# Fitting a helical minibinder to a bacterial DNA protection protein

A tryptophan lies among leucines and alanines on the helical surface of the target, a bacterial DNA starvation/stationary phase protection protein. Aspartates and glutamates border this hydrophobic patch.

Target sequence: MSWTVLPEETAGKVADALQPTLIDLIDLHLLGKQAHWTVVGERFQSVHERLDVLVDAWRLWSDSVAERIVTLGVIPKGRAQDVGDRGAGREFPLAWLADRDAIRLVAERVEVAARKARDSRQTVADLDVISDALLQGIIEGLEEQLWMLRAHLK

Starting minibinder, 94 residues: SDFSKKLKKKFNKTFFRNLRKAFKKLKKKAKKLIKKAKKNGGSNKDSDKKEKKLKELEELMEEFEELAGDDDPSFREMLEEADKIFEVAHELES

The predicted pose of the binder on its target:
């Protein structure tokens, strides 16, 4: 059975490069929902609703990355335990969040996800034009989101 | 929700745009390889085989454009169709 023209070793390398972006996107939509639930303040309504729009994008993008990993013949890792061990610097406050703090904390994680997706793109660029095209779109989306989140902070 | 459908449509458009650019570059490279094969005195059989593959590539790219025009294409189907194009382009280069 052949899911792709790529040699098995190369397909594995591409999938390994995509896996961190899958994890970051799953993490983002979980934490975006957390912030959506706990945000308070003067701009509550706009931030509350904005976070759900962002979460919808991250959920969609995580599915697209997982689907590419599958079509490479690799099982994507997207269980709660696969996300949960991504390091101490990724801890998100379990607290009531002022609207500006919710925006700032989410923007920081969006920036990290975009940077890591750019790193992964360097690995896949000469190996798999399909994964490269996918990451290019996700990076553009993440960076647009980052710009808009930072504009709210003024 | 309506936002989810609009979001998916925008994402698919961006993905198709990026793939279209990549596939056009692959097609351009394939045409150059066929020209080189003819110039260097390659066998007519070899250059004919590559031209047949180029036609197959072009037909697959047209099918891809039809899929891009669908209202709600399966992302798995988009990836599978893109892989067929990539496979033919890769065979042309070997």
């Amino acid at each position: 059975m052949s899911w792709t023209v790529l040699p098995e070793e190369t397909a594995g390398k591409v999938a390994d490069a995509l896996q961190p972006t899958l994890i970051d996107l799953i993490d983002l939509h979980l934490l975006g929902k957390q912030a959506h639930w706990t945000v308070v303040g003067e701009r509550f309504q706009s931030v509350h609703e904005r976070l759900d729009v962002l979460v919808d994008a991250w959920r969609l993008w995580s599915d697209s990355v997982a689907e590419r990993i599958v079509t490479l013949g690799v099982i994507p890792k997207g269980r709660a335990q696969d996300v949960g061990d991504r390091g101490a610097g990724r801890e998100f406050p379990l607290a009531w969040l002022a609207d500006r703090d919710a925006i700032r904390l989410v923007a920081e994680r969006v920036e990290v996800a975009a940077r890591k997706a750019r790193d992964s793109r360097q690995t896949v660029a000469d190996l798999d034009v399909i994964s490269d095209a996918l990451l290019q779109g996700i990076i553009e989306g993440l960076e647009e989101q980052l710009w808009m989140l930072r504009a709210h902070l003024k | 929700s309506d936002f989810s459908k609009k979001l998916k449509k925008k994402f698919n458009k961006t993905f198709f745009r990026n793939l279209r650019k990549a596939f056009k570059k692959l097609k351009k490279k394939a045409k150059k390889l066929i020209k080189k094969a003819k110039k260097n005195g390659g066998s007519n059989k070899d250059s004919d085989k590559k031209e047949k593959k180029l036609k197959e590539l072009e037909e697959l790219m047209e099918e891809f454009e039809e899929l891009a025009g669908d209202d709600d294409p399966s992302f798995r189907e988009m990836l599978e169709e893109a892989d067929k194009i990539f496979e033919v382009a890769h065979e042309l280069e070997s």

All structures and binding effects here were computed rather than measured, and the predictions may be mistaken.

In the starting model, binder helix 1 placed F11 against target W61 and ran past target A133 and L134. Binder helix 3 covered target E67, R68 and I130 and reached the loop around target V5. Each round made several substitutions in the template, meaning the best design so far, and they were carried forward only if the variant ranked higher. Substitutions always refer to the binder.

## Helix 3 and its neighbours on helix 1

Round 1 tried K8F/R76N/L79T and gave a large predicted loss. In the template, binder K8 lay against target L60, R76 formed a salt bridge with target E67, and L79 rested on target E67, R68 and T71. The variant could not be placed reliably, so its contacts are unknown. Removing a charge and shrinking a hydrophobic side chain on adjacent turns may have undermined helix 3.

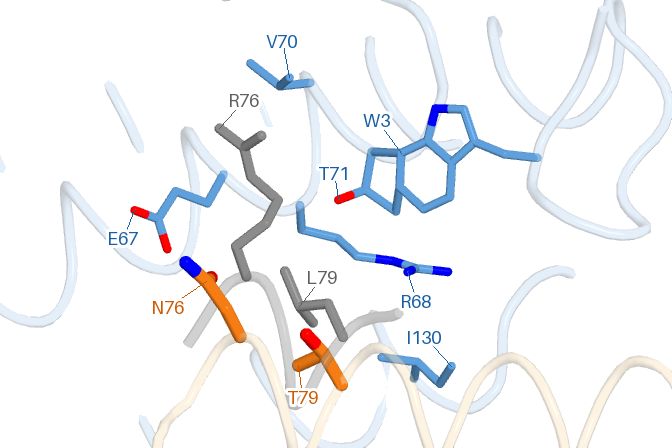
L79T and R76N near target E67, R68 and T71, with old side chains in gray, new ones in orange and target residues in blue. Here and below, any dashes link polar atoms that lie close in one sampled model; some don't hold up in repeat predictions, and the text doesn't count them.

With L7M/L26F/F75R in round 2, predicted affinity was lower. Binder M7 kept target A57 but let go of D56 and L60. Binder F26 settled against target V129, while R75 stayed on target S64 and E67 and added a hydrogen bond to S64. Another appeared between binder S4 and target D56. These additions apparently did not make up for replacing the leucine, the aromatic ring or both.

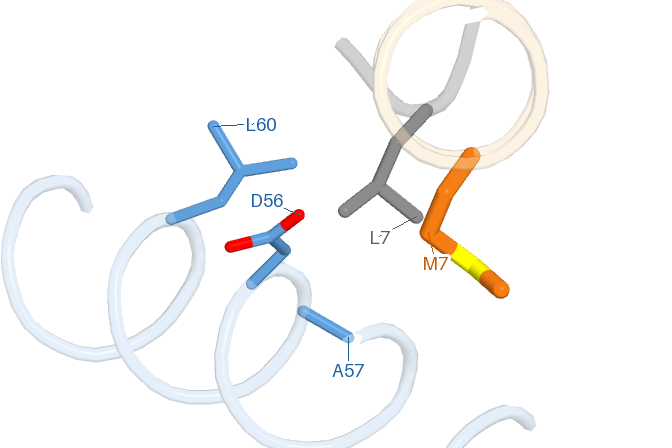
L7M beside target D56, A57 and L60.

Round 3, L26S/D83R/F86H, was predicted to be neutral. Binder position 83 exchanged its salt bridge to target R68 and its contact with I130 for packing on target W3 and T4. Binder H86 held target V129 and I130 but moved from L6 and D128 to V5. Binder S26 made no lasting contact, while F23 picked up target V129. This end of the interface seemed able to rearrange at little cost.

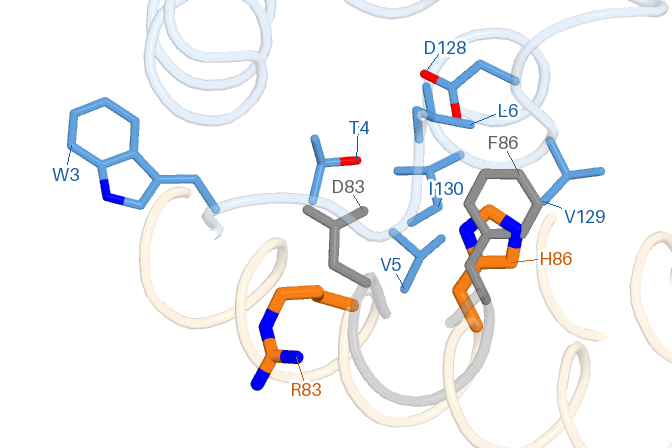
F86H and D83R among target W3, T4, V5, V129 and I130.

## The hydrophobic centre

N18T/A82F ranked far lower in round 4. Binder N18 had hydrogen-bonded to target Q136 and the backbone of A133, and A82 had sat against target I130. No dependable pose emerged for the variant. Threonine may be too short to reproduce the amide's bonds, and phenylalanine may not fit where a methyl group had, but the round could not separate these effects.

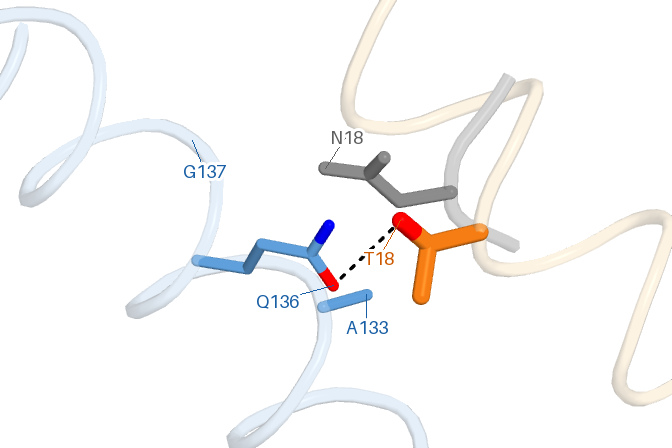
N18T beside target A133, Q136 and G137.

In round 5, F11V/D83L/F86I made the modelled interface deteriorate sharply. The ring of binder F11 had spanned target L60, W61, S64 and L134, whereas valine met W61, G137 and I138. Binder L83 packed against target T71 and I130, and I86 only grazed the surface. Helix 1 gained contacts through F3 and T14, but L7 left target D56 and L60, and N18 lost its backbone hydrogen bond. A smaller central side chain plausibly let the helix settle differently.

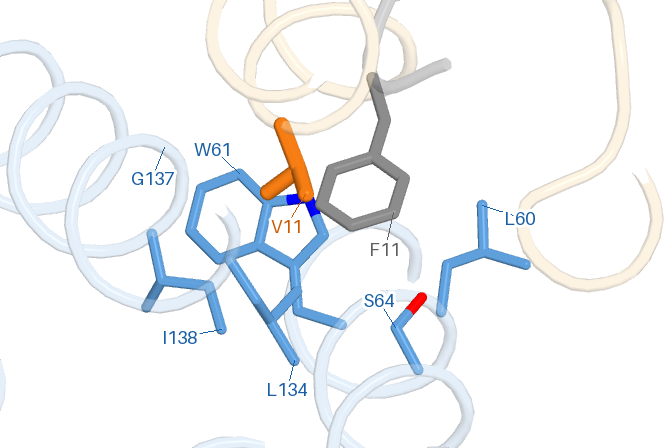
F11V with target L60, W61, S64 and L134.

Round 6 introduced F15H/L19F, and predicted affinity was much lower. Binder position 15 shifted from target A133 and L134 to L134 and G137, while F19 touched target I130 and A133 just as leucine had. Binder F11 lost target L134, and the bond from N18 to the target backbone disappeared again. Extra bulk at 19, a more polar ring at 15, or both may have displaced the helix.

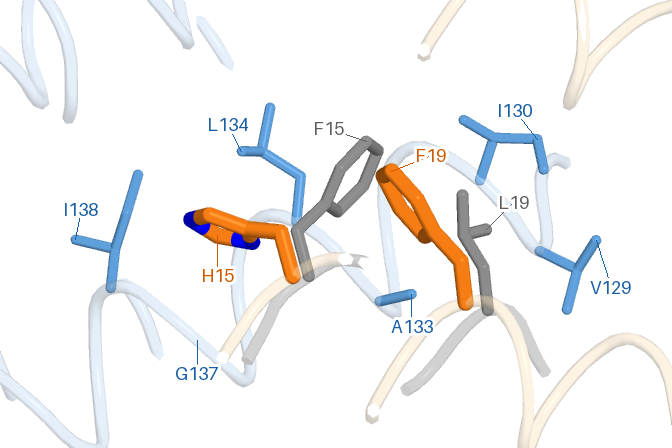
F15H and L19F facing target I130, A133, L134 and G137.

The L7I/M61L pair in round 7 was predicted to be deleterious. Binder position 61, on helix 2, had no stable contact with the target in either form. Isoleucine at 7 kept only target A57, losing D56 and L60 as methionine had. This suggests that leucine's shape mattered beyond its hydrophobicity, although an effect of M61L within the binder cannot be excluded.

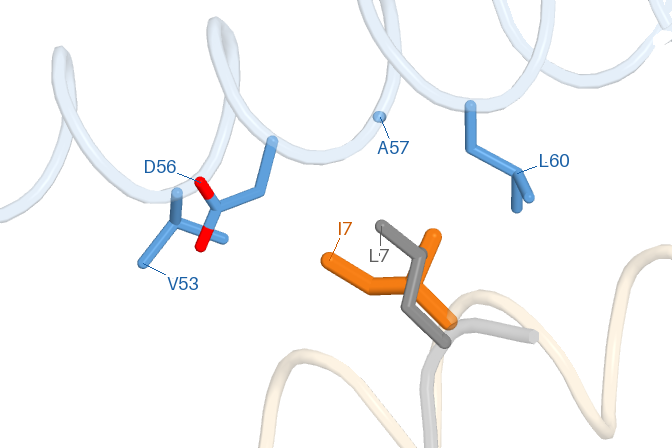
L7I near target V53, D56, A57 and L60.

## The flanks of the site

Round 8 combined A22I/R76L/H90F for a large predicted loss. Binder I22 made fuller contact with target V129, L76 lay against target E67 without a salt bridge, and F90 gave up the histidine's contact with target V5. Binder S4 and F11 gained contacts, but L7 left target L60, R17 lost its salt bridge to target E140, and N18 lost its backbone bond. One possible reading is that the larger residue at 22 disturbed the seating of helix 1 while helix 3 lost a useful charge.

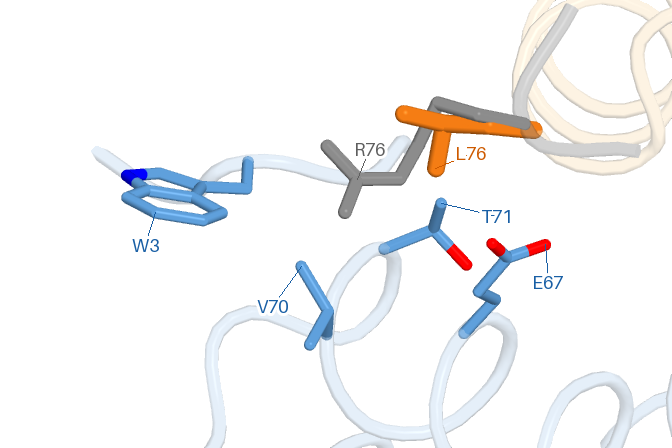
R76L beside target E67, V70 and T71.

R17K/R76P/L79M, in round 9, ranked far below the template. Binder K17 did not maintain arginine's salt bridge to target E140, and P76 scarcely reached target E67. Binder M79 kept the leucine's partners, while D83 touched target T4 and came close to the like charge of target D128. The lost ion pairs are likely contributors, as is proline's tendency to disrupt a helix.

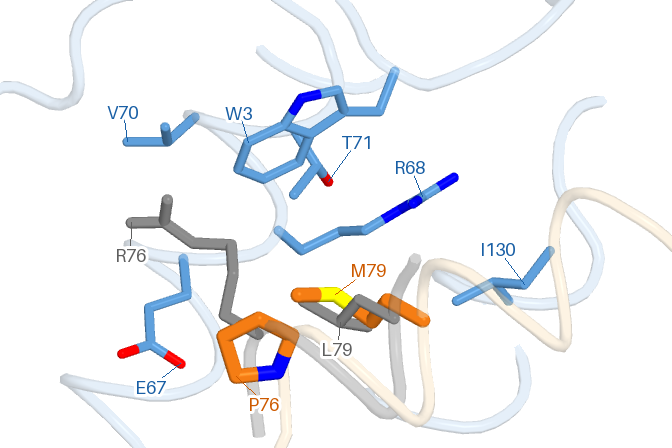
L79M and R76P with target E67, R68 and T71.

Round 10 tested L7Y/K8W, and the modelled interface deteriorated. Binder Y7 kept target A57 but traded D56 and L60 for L54, W61 and Q145, while W8 lay on target L60 as lysine had. Binder F11 left target L60 and met G137, and T14 engaged target G137 and E140. Binder N18 lost both its backbone bond and its packing on target Q136. The larger rings seemed to find new contacts at the expense of existing ones.

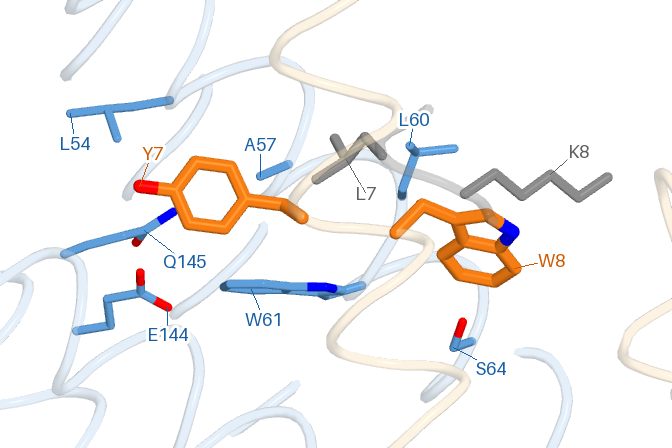
L7Y and K8W among target L54, A57, L60, W61 and Q145.

Predicted affinity hardly moved with D83P/F86L in round 11. Binder P83 gave up the salt bridge to target R68 and packed against V5 and I130. Binder L86 touched only target V5, in place of the ring's broader coverage. As in round 3, neither starting residue appeared essential, and here even a proline was accommodated.

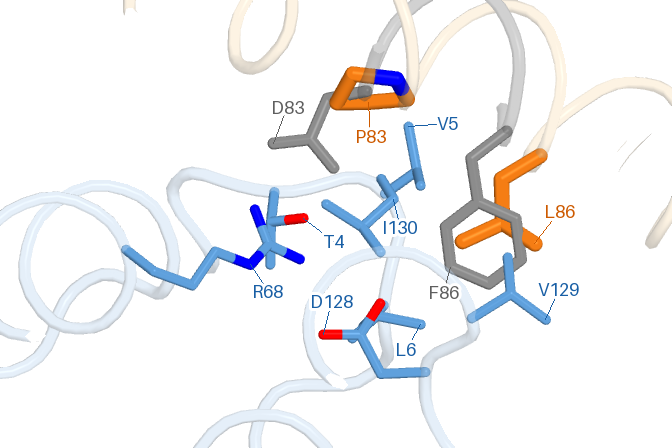
F86L and D83P near target V5, L6, R68 and I130.

## Around target A133, L134 and E67

Round 12, F15M/R76Y/A82L, was predicted to be strongly deleterious. The replaced binder residues had contacted target A133 and L134 (F15), E67 (R76) and I130 (A82), and the variant's placement was too uncertain to describe. As in round 4, a bulky residue at 82 may have crowded target I130, with the missing charge at 76 another candidate.

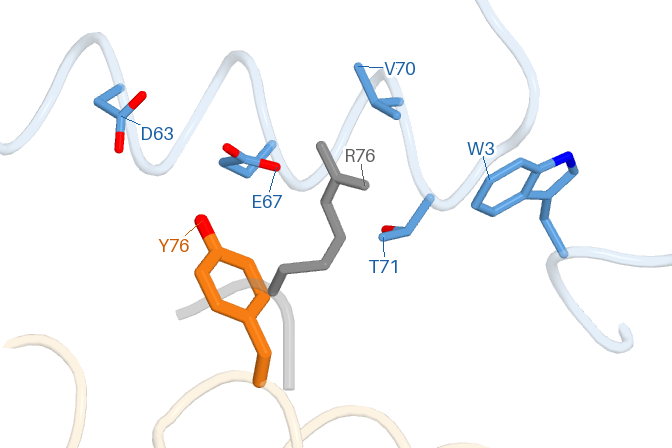
R76Y laid onto the earlier design's pose, near target D63, E67 and T71.

F15M/R76K ranked about level with the template in round 13. Binder M15 preserved the packing on target A133 and L134, and F11 exchanged target S64 for G137. Binder K76 kept a positive charge but only brushed target E67, so the salt bridge itself seemed dispensable. Since methionine was tolerated here, the preceding loss more probably came from R76Y, A82L or both.

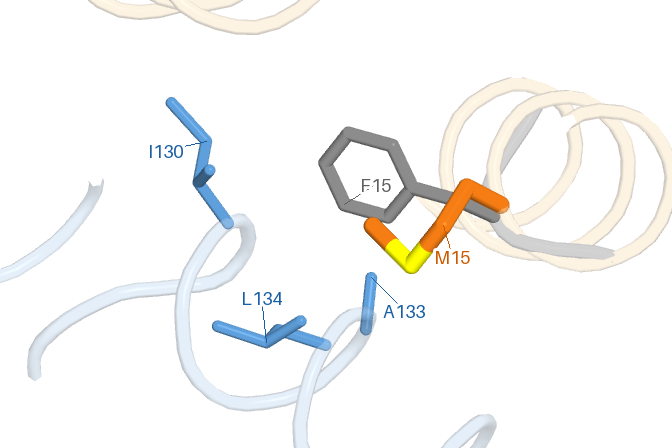
F15M against target I130, A133 and L134.

Round 14 paired S4R/F15Q and gave no clear predicted change. Binder S4 had only skimmed target D56, whereas arginine packed against it and formed a salt bridge. Binder Q15 kept target L134 but lost A133. A gain and a loss may have cancelled, or both substitutions may have mattered little. The starting design was still the template.

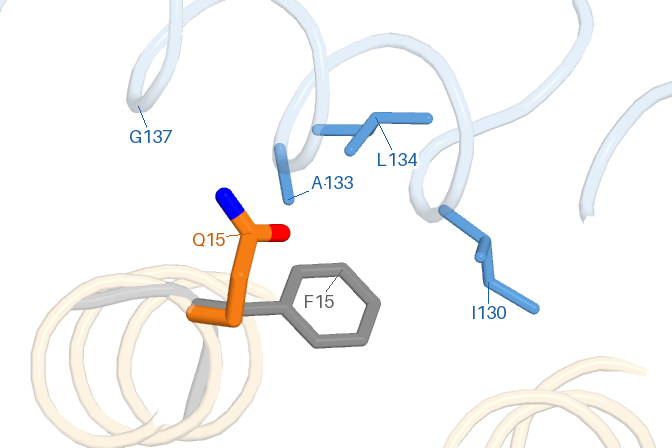
F15Q with target I130, A133, L134 and G137.

## The acidic rim and the loops

In round 15, T14R/D83I produced a predicted gain. Binder T14 had hardly reached target G137 and E140, but arginine packed against both and formed salt bridges with E140 and E144. Its long, positively charged side chain suits these glutamates, which lie a helical turn apart. Binder I83 lost the salt bridge to target R68, kept I130 and added T71. The new ion pairs are an attractive explanation, though neither substitution was tested alone. Both were carried into the new template.

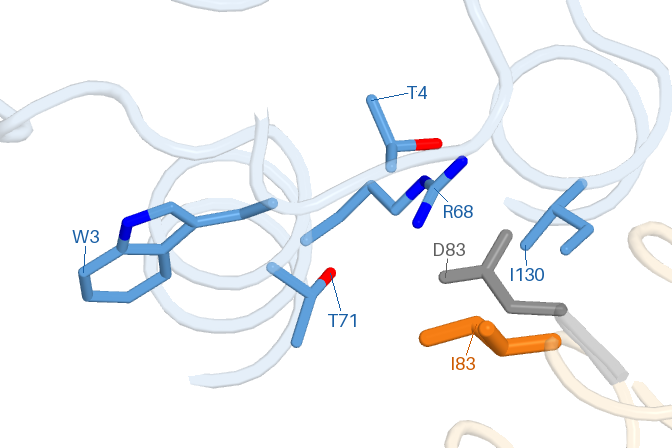
D83I near target R68, T71 and I130.

Round 16 applied R14Y/F75K/H90W to that template, and predicted affinity fell steeply. Binder R14 had paired with target E140 and E144, F75 had covered target S64, E67 and L134, and H90 had rested on target V5. The variant had no trustworthy pose to inspect. Tyrosine removed the charge facing the glutamates, and lysine put a charge beside a hydrophobic patch, so either could have contributed, as could the bulkier tryptophan.

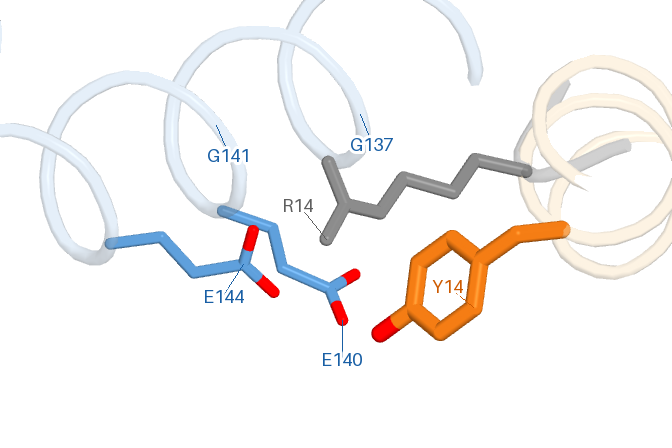
R14Y laid onto the earlier design's pose, beside target G137, E140, G141 and E144.

F3R/A30G/F86Q ranked higher in round 17 and became the template. Binder R3 kept the phenylalanine's contact with target V53 and added a salt bridge to D56. Binder Q86 gave up target V5, L6 and V129, stayed on I130 and hydrogen-bonded to D128. Binder position 30 had no persistent target contact before or after, and F11 lost a contact with target I138. Giving the target's aspartates polar partners probably helped, but the credit cannot be divided among the substitutions.

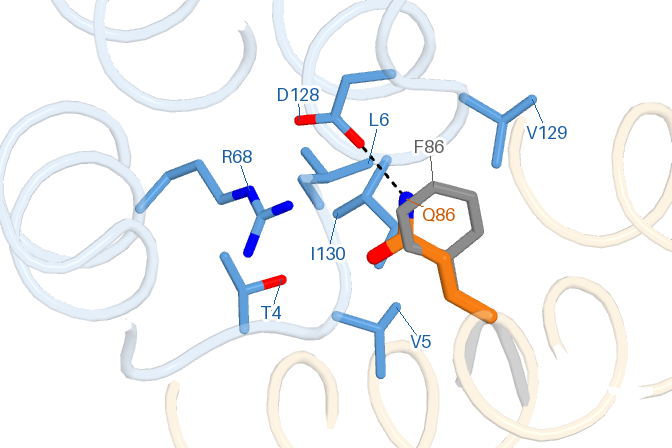
F86Q among target V5, L6, D128, V129 and I130.

## The interface as a whole

The best design overall carried F3R/T14R/A30G/D83I/F86Q. It ranked far higher than the start, and its interface was predicted with confidence.

Final sequence: SDRSKKLKKKFNKRFFRNLRKAFKKLKKKGKKLIKKAKKNGGSNKDSDKKEKKLKELEELMEEFEELAGDDDPSFREMLEEAIKIQEVAHELES

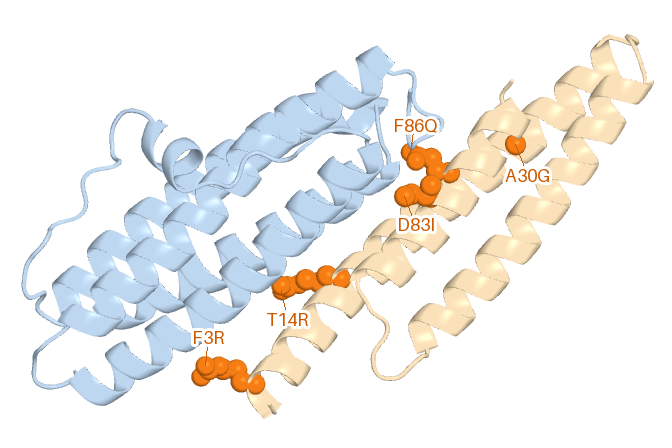
The final complex, with the target in pale blue, the binder in pale orange and side chains that differ from the start as orange spheres.

The predictions favor a closely fitted hydrophobic centre, though each positional preference is inferred from combined substitutions. On binder helix 1, that means leucine at 7 against target D56 and A57, phenylalanine at 11 over target L60, W61 and L134, and leucine at 19. Asparagine at 18 supplies a hydrogen bond to the backbone of target A133 that went missing in several lower-ranked variants. On helix 3, they favor phenylalanine at 75, leucine at 79 and a small alanine at 82 facing target I130.

Around that centre, the predictions favor positive binder side chains facing the target's acids: R3 for target D56, K10, R14 and R17 for target E140 and E144, and arginine or lysine at 76 near target E67. Binder positions 15, 83 and 86 appeared more permissive, with phenylalanine, isoleucine and glutamine in the best design. The changes to avoid, on this evidence, are reshaping 7, shrinking 11, adding bulk at 19 or 82, placing a positive charge at 75, and stripping the charge from 14 or 76.